# Nanobody substitutions against a Rap1a immunity protein domain

The target was a Rap1a immunity protein domain-containing protein from Methylophaga thiooxydans.

Target sequence: MFKSSLVFIGVLYVSHSATLLAENKQCELIAGLTGDYYVQRLEGKTQQQLESETPSEFANLDFLRTIDLAINLAFSFSPDKTETEVEEMVFASCIKNQQ

Starting nanobody, numbered sequentially: QVQLVESGGGLVQPGGSLRLSCAASGFILGDYSAYWVRQAPGKGPEWLSHMSAKTGVTKYTDSVKGRFTISRDNAKNTLYLQMNSLKPDDTAVYYCVAGDPLDLGLEYWGQGTQVTVSS

Computed backbone of the complex, before any changes:
Amino acid sequence: MFKSSLVFIGVLYVSHSATLLAENKQCELIAGLTGDYYVQRLEGKTQQQLESETPSEFANLDFLRTIDLAINLAFSFSPDKTETEVEEMVFASCIKNQQ
Amino acid sequence: QVQLVESGGGLVQPGGSLRLSCAASGFILGDYSAYWVRQAPGKGPEWLSHMSAKTGVTKYTDSVKGRFTISRDNAKNTLYLQMNSLKPDDTAVYYCVAGDPLDLGLEYWGQGTQVTVSS
């Protein structure tokens, strides 16, 4: 079943991988933005400052929602986390929530 | 059961005002990121205003800035959009949206309320 369908599995993996790649790209974006905002939090910016400084020009709802999420997540972590730990945790959570 | 219900739409003359309400049930609205979105005939959805769940920081798209005001009454679990100086271009269905500030895939939409600005 499994080995005799390698080409068949390869086609399924390409289709499935394209979907997972798109989801991974979105989760990479959220994780990276969260990490960037988290670093600014550690440097002393407040959540109100970051939210007020975010541009609203040319943003669509999806972009606005993504920025809102990233800032909220950045302020949800204990400040003893590294930027890398935050990014990895956000990426993993994002992938899990899309299933 | 989670629900958002908009009300307060209607027919108004140019230069007039309306106050839209969005009553939330089944969840605490103040814990969610809140948005007003509109969709005019033949157009895609356009975000208008946002209120941050935690800080209450508000944002407005340029086309409504200075004319529209988002507010929230936590005791009534209700979001508002005060719309002043209405123009024919403001004619649309107006939607209330509540998004979980920590979960990208979790958001609720109301059914919408029609606003028509015409002489």

All structures and effects on binding described here were computed, not measured.

## The polar contacts of CDR2 and CDR3

The first candidate, Ser52Asn in CDR2, scored far below the starting nanobody, which remained the template. Serine hydrogen-bonded to target Glu51, while asparagine also reached target Asp68 and Asn72. However, binder Thr55 lost its hydrogen bond to Glu51, and binder Pro101 lost its packing against Asn72. Disturbing the neighbours may have cost more than the new bonds returned.

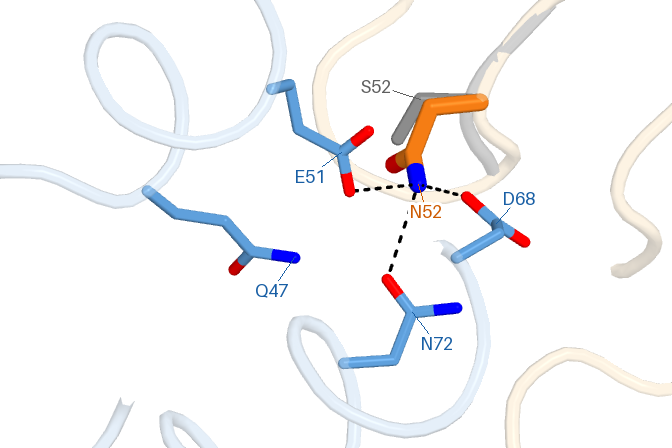
Ser52Asn with target Glu51, Asp68 and Asn72, showing the old side chain in gray, the new in orange and the target in blue. Dashes in these pictures mark polar contacts in a single prediction; the description keeps to bonds found in a majority of the models.

Glu107Phe in CDR3 was expected to reduce affinity sharply. The glutamate had formed a salt bridge with target Arg65, which phenylalanine cannot do. That is a plausible cause, although the candidate could not be placed reliably on the target.

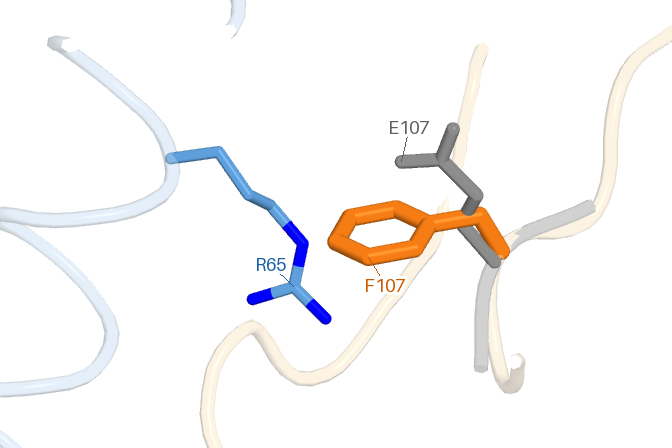
Glu107Phe laid onto the template's pose beside target Arg65.

Asp100Lys was predicted to be neutral. Both residues hydrogen-bonded to target Arg65 through their own backbone, which probably explains why even a charge reversal was tolerated. The template kept aspartate.

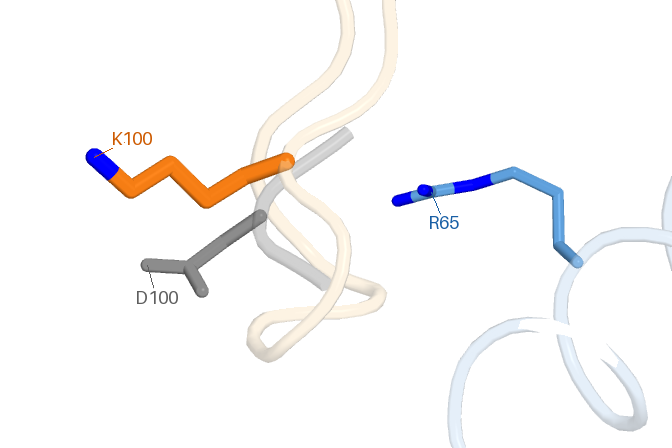
Asp100Lys beside target Arg65.

Lys54Asn in CDR2 scored level with the template and was not adopted. Either side chain only grazed target Gln47 and Asn72, apparently leaving little to gain or lose.

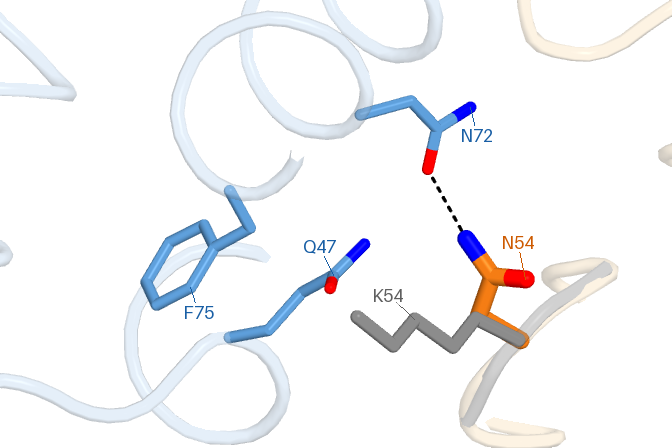
Lys54Asn with target Gln47, Asn72 and Phe75.

Tyr35Leu/Thr55Ala/Lys59Arg/Asp103Thr was predicted to be strongly deleterious. In the template, Tyr35 lay against target Leu61, Leu64 and Arg65. Binder Thr55 and Lys59 both hydrogen-bonded to target Glu51, and the Asp103 backbone bonded to Arg65. No dependable model of the new complex emerged, and no single substitution could be blamed.

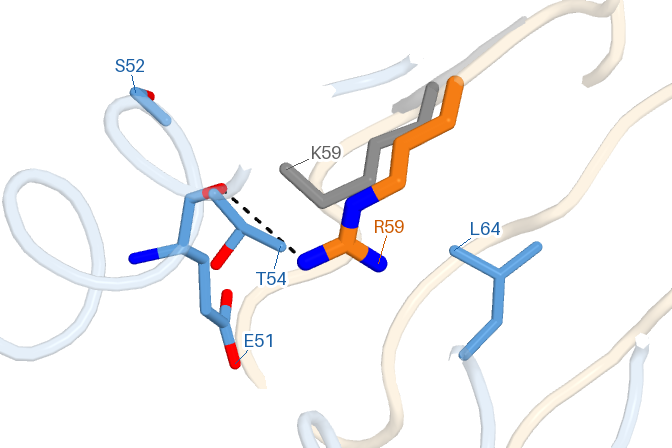
Lys59Arg with target Glu51, Ser52, Thr54 and Leu64.

## Packing along the target's helices

Leu102Phe in CDR3 was expected to enhance affinity, and this candidate became the template. Both residues rested on target Asn72 and Leu73, so the broader aromatic ring may simply have covered that helix surface better. The gain came even though binder His50 lost its packing against target Leu64 and Asp68, and binder Lys59 its bond to the target's Glu51 backbone.

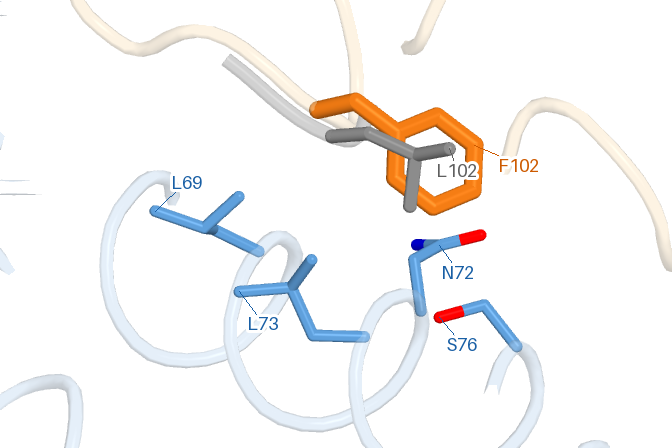
Leu102Phe with target Leu69, Asn72, Leu73 and Ser76.

With Thr55Ile, binding was predicted to diminish greatly. Isoleucine still lay against target Gln47 and Gln48 but gave up threonine's packing and hydrogen bond with target Glu51. Both side chains are beta-branched, which points to the missing hydroxyl as the likely problem. Binder Trp47 also lost a hydrogen bond to the backbone of target Ala59.

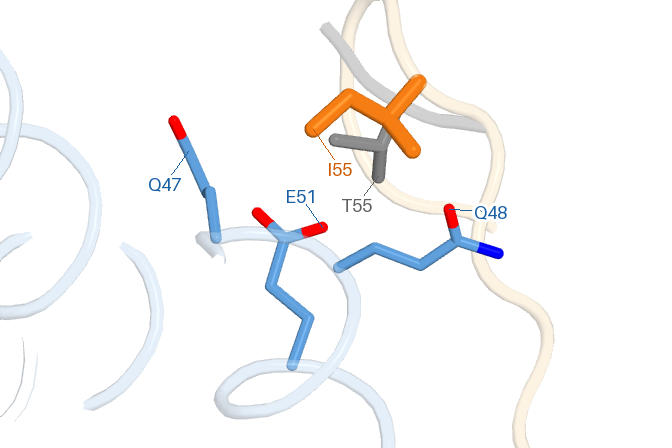
Thr55Ile with target Gln47, Gln48 and Glu51.

Glu107Pro scored far below the template, and its position on the target was uncertain. Like phenylalanine, proline removed the carboxylate that paired with target Arg65. A similar result from such different side chains suggests that the charge mattered, though proline may also have distorted the loop.

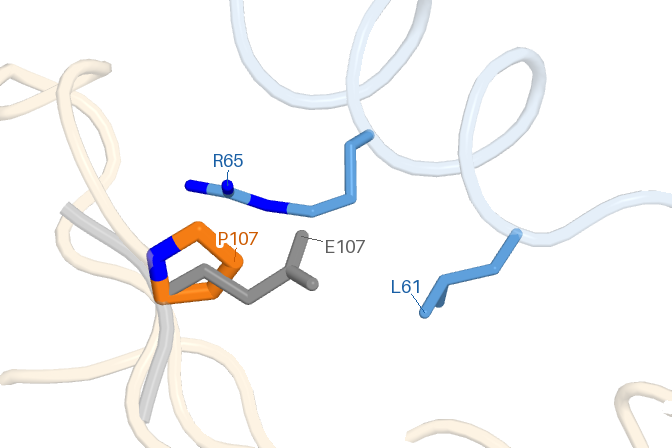
Glu107Pro laid onto the template's pose near target Leu61 and Arg65.

The Pro101Asn candidate was expected to be a much weaker binder. Asparagine preserved the packing against target Asn72 and added a hydrogen bond to it, while binder Trp47 lost its bond to target Ala59. The local contacts do not explain the drop, but proline's rigid ring may have helped shape CDR3.

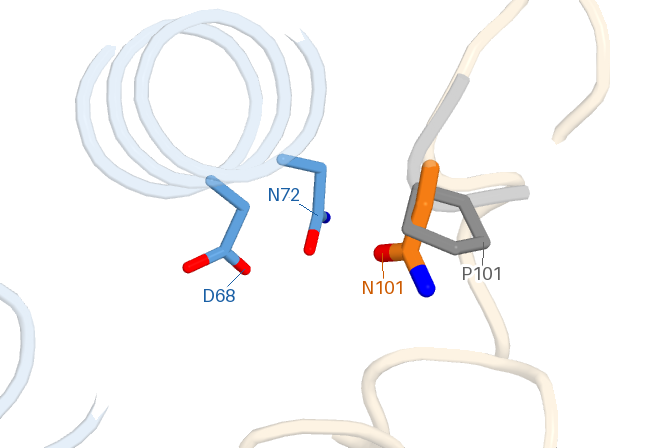
Pro101Asn with target Asp68 and Asn72.

Gly105Ser was predicted to be beneficial and joined Phe102 in the template. Neither residue made lasting contact with the target, so the effect was presumably indirect, perhaps a less flexible CDR3. Binder Lys59 regained its bond to the backbone of target Glu51, but that had also happened with Thr55Ile and Pro101Asn.

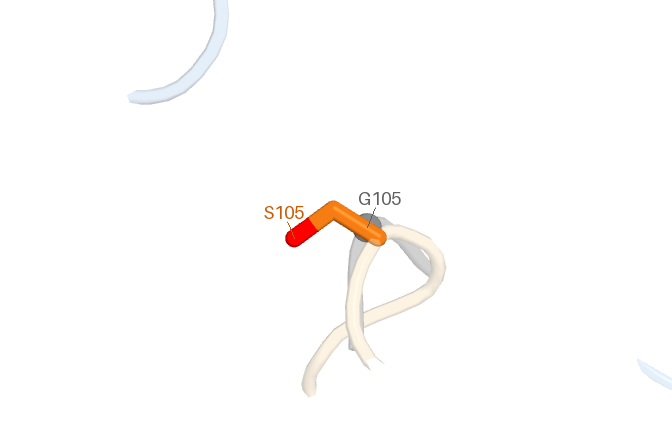
Gly105Ser, with no target residue close enough to draw.

## Around target Glu51 and Arg65

Ser52Ala left predicted affinity about unchanged and was not carried forward. Alanine only brushed target Glu51, and the hydrogen bonds to that residue from binder Ser52 and Lys59 both disappeared. Neither bond seems to have been essential.

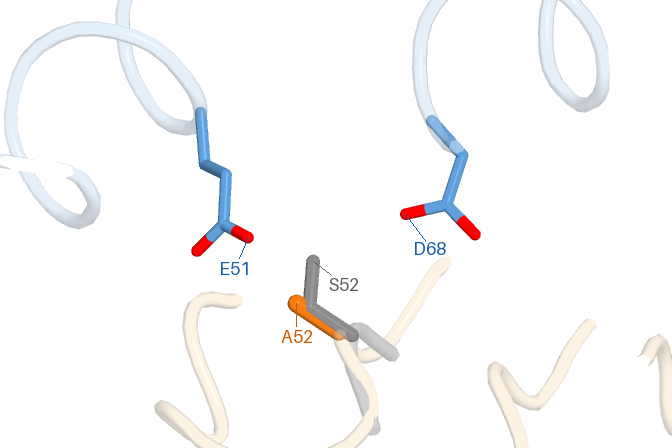
Ser52Ala with target Glu51 and Asp68.

Ser52Lys was predicted to be neutral, so serine stayed. Lysine traded the hydrogen bond to target Glu51 for packing against it and a salt bridge with target Asp68. Binder Pro101 lost its contact with target Asn72, as it had with Ser52Asn. Neither that loss nor size alone therefore seems to explain the asparagine result, leaving the broken bond from binder Thr55 as the likelier cause.

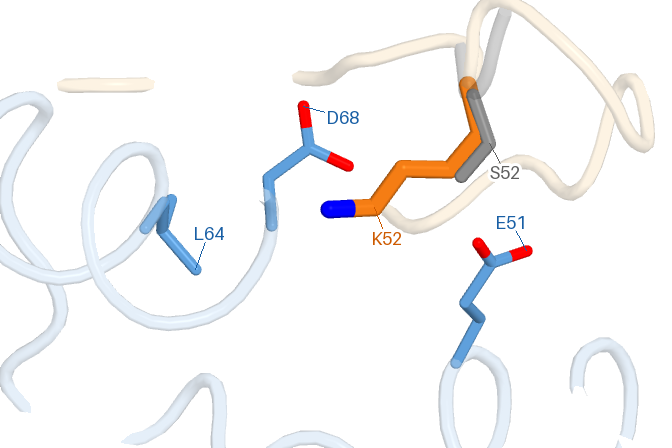
Ser52Lys with target Glu51, Leu64 and Asp68.

Gly99Phe/Leu104Pro/Leu106Asn/Glu107Asp was expected to reduce affinity substantially. Asp107 preserved the salt bridge to target Arg65, and Phe99 added packing against that arginine. However, binder positions 100, 103, 104 and 106 all lost their backbone hydrogen bonds to it. The salt bridge was apparently not enough without the surrounding loop, although the responsible substitution was not isolated.

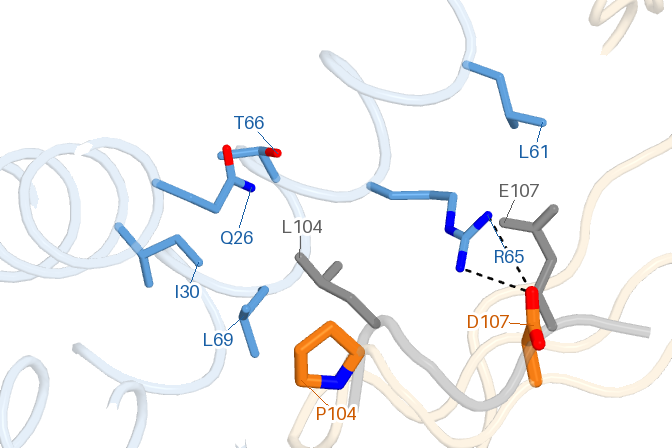
Leu104Pro and Glu107Asp with target Leu61, Arg65, Thr66 and Leu69.

Thr55Arg scored far below the template. Arginine formed a salt bridge with target Glu51 and a hydrogen bond to target Asn72, but lost threonine's packing against target Gln48 and Glu51. Binder Trp47 and Pro101 lost packing too. Taken with Thr55Ile, this suggests that the site suits a compact hydrogen-bond donor.

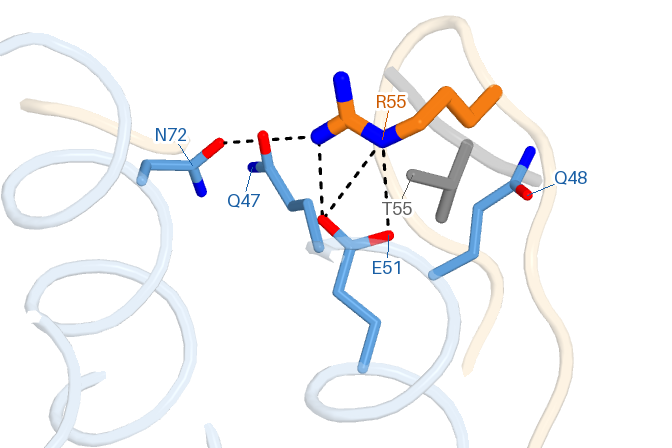
Thr55Arg with target Gln47, Gln48, Glu51 and Asn72.

Tyr35Arg/Val57Thr/Val97Asn/Phe102Leu was predicted to diminish binding markedly. Arg35 lost tyrosine's contact with target Leu61 and put a positive charge beside target Arg65, which lost its bonds to the backbone of binder Asp100 and Asp103. Thr57 gained a hydrogen bond to target Glu51 but packed less widely, and Asn97 made no stable contact. Charge repulsion and the reversal of Leu102Phe could both have contributed.

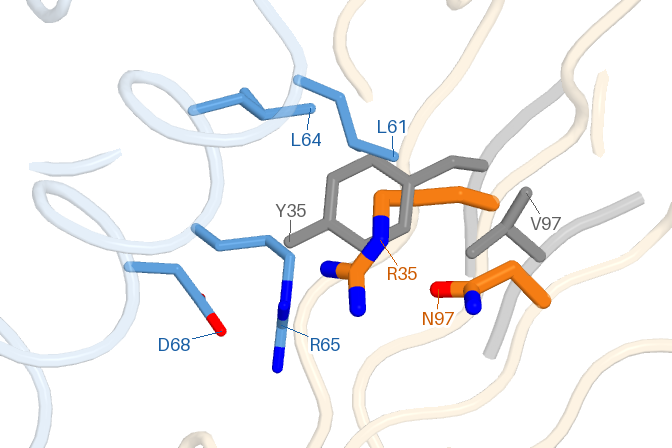
Tyr35Arg and Val97Asn with target Leu61, Leu64, Arg65 and Asp68.

Gly30Ser/Ala34Asn/Ser52Thr/Leu106Asn was predicted to boost binding, and all four substitutions entered the template. Thr52 kept the hydrogen bond to target Glu51 and added packing, plausibly through its extra methyl group. Asn106 retained the backbone bond to target Arg65, while the two CDR1 positions had no persistent target contact before or after. Elsewhere, binder Lys59 switched from Glu51 to the backbone of target Ser52 and Thr54, and binder Glu107 no longer sat near the like charge of target Asp62. The benefit could not be assigned to any one substitution.

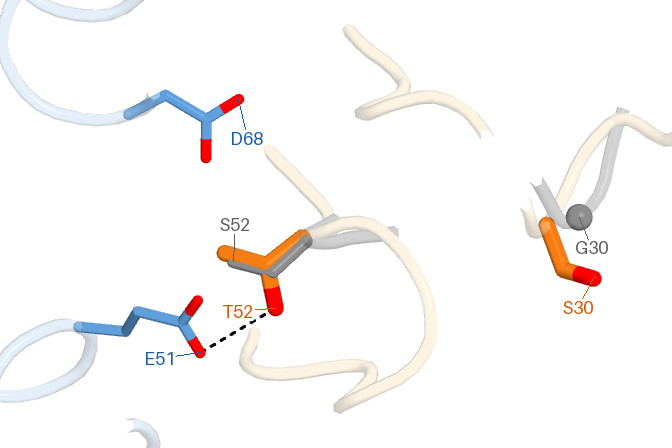
Ser52Thr and Gly30Ser with target Glu51 and Asp68.

## The helix facing CDR3

Phe102Arg was expected to give a weaker binder. Phenylalanine had lain against target Asn72 and Leu73, whereas arginine only skimmed target Leu69 and Asn72. Leucine had also packed here, so this patch appears to prefer a hydrophobic side chain to a flexible, charged one.

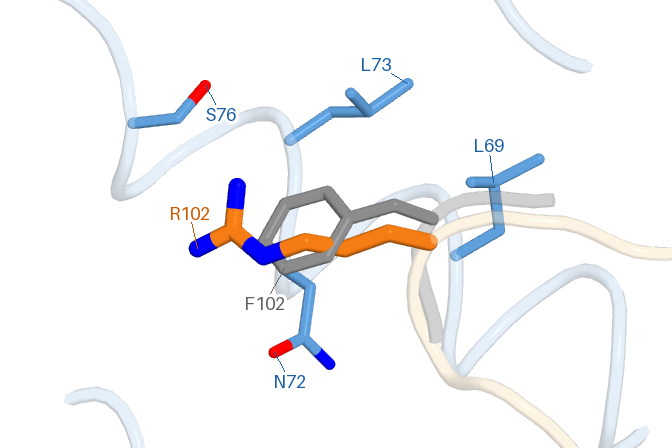
Phe102Arg with target Leu69, Asn72, Leu73 and Ser76.

Ser33Arg/Asp100Gln/Phe102His/Ser105Trp was predicted to be highly deleterious. It replaced the serine that hydrogen-bonded to target Asp68, made position 102 more polar and added bulk near target Arg65. Position 100 had tolerated lysine earlier, making the other substitutions likelier causes, but the modelled complex was too uncertain to tell.

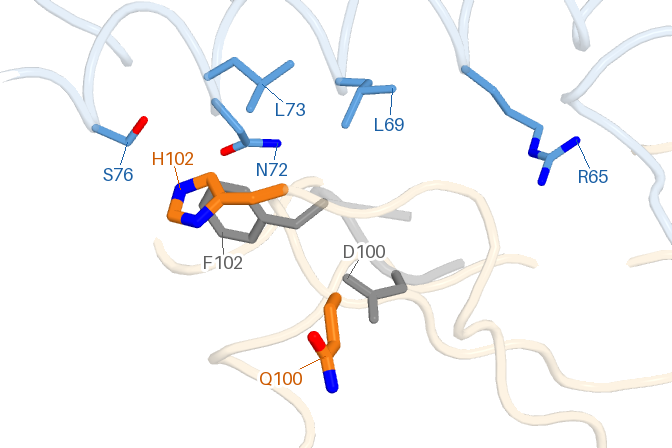
Phe102His and Asp100Gln with target Arg65, Leu69, Asn72 and Leu73.

Thr52Ser/Gly99Phe/Ser105Asn/Asn106Leu scored far below the template. Binder Ser52 made only slight contact with target Glu51, while positions 105 and 106 met target Arg65 much as before. Phe99 pressed against target Leu61 and Arg65, but binder Trp109 lost its packing with the former, and binder Tyr35 and Asp100 lost contacts with the latter. Both candidates containing Gly99Phe fared poorly, which suggests crowding, although that substitution was never tried alone.

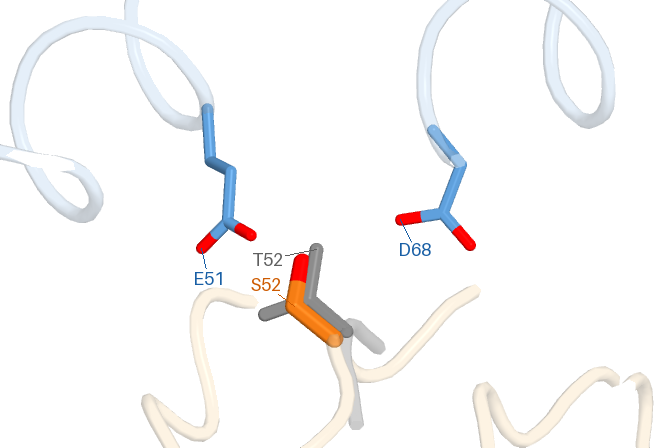
Thr52Ser with target Glu51 and Asp68.

## The interface as a whole

The best design carried Gly30Ser/Ala34Asn/Ser52Thr/Leu102Phe/Gly105Ser/Leu106Asn. Its interface was modelled with confidence, and it was expected to be a much stronger binder than the starting nanobody.

Final sequence: QVQLVESGGGLVQPGGSLRLSCAASGFILSDYSNYWVRQAPGKGPEWLSHMTAKTGVTKYTDSVKGRFTISRDNAKNTLYLQMNSLKPDDTAVYYCVAGDPFDLSNEYWGQGTQVTVSS

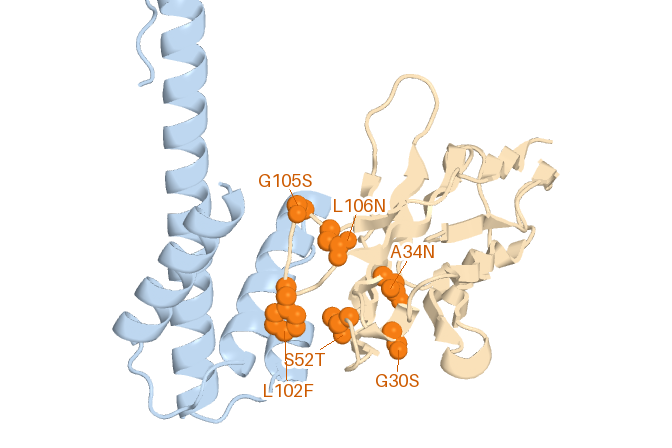
The final complex, with the target in pale blue, the binder in pale orange and the substituted side chains as orange spheres.

The predictions favor a binder that holds target Arg65 with an acidic side chain at 107 and backbone hydrogen bonds from positions 100, 103, 104 and 106. Loop shape appears to matter here, with proline preferred to asparagine at 101 and serine to glycine at 105. They also favor phenylalanine at 102 against target Asn72 and Leu73, and threonine at 55 against target Glu51. In the best model, binder Tyr35, Trp47 and Trp109 provided aromatic packing around target Leu61 and Leu64, and binder Ser33 bonded to target Asp68, though none was varied alone.

Binder positions 54 and 100 appear to allow some variation, as does 52 when the Thr55 hydrogen bond survives. The predictions argue against removing the charge at 107, larger side chains at 55 and arginine at 102, and more tentatively against bulk at 99 or a positive charge at 35. Overall, they favor added packing that leaves the key bonds to target Glu51 and Arg65 intact.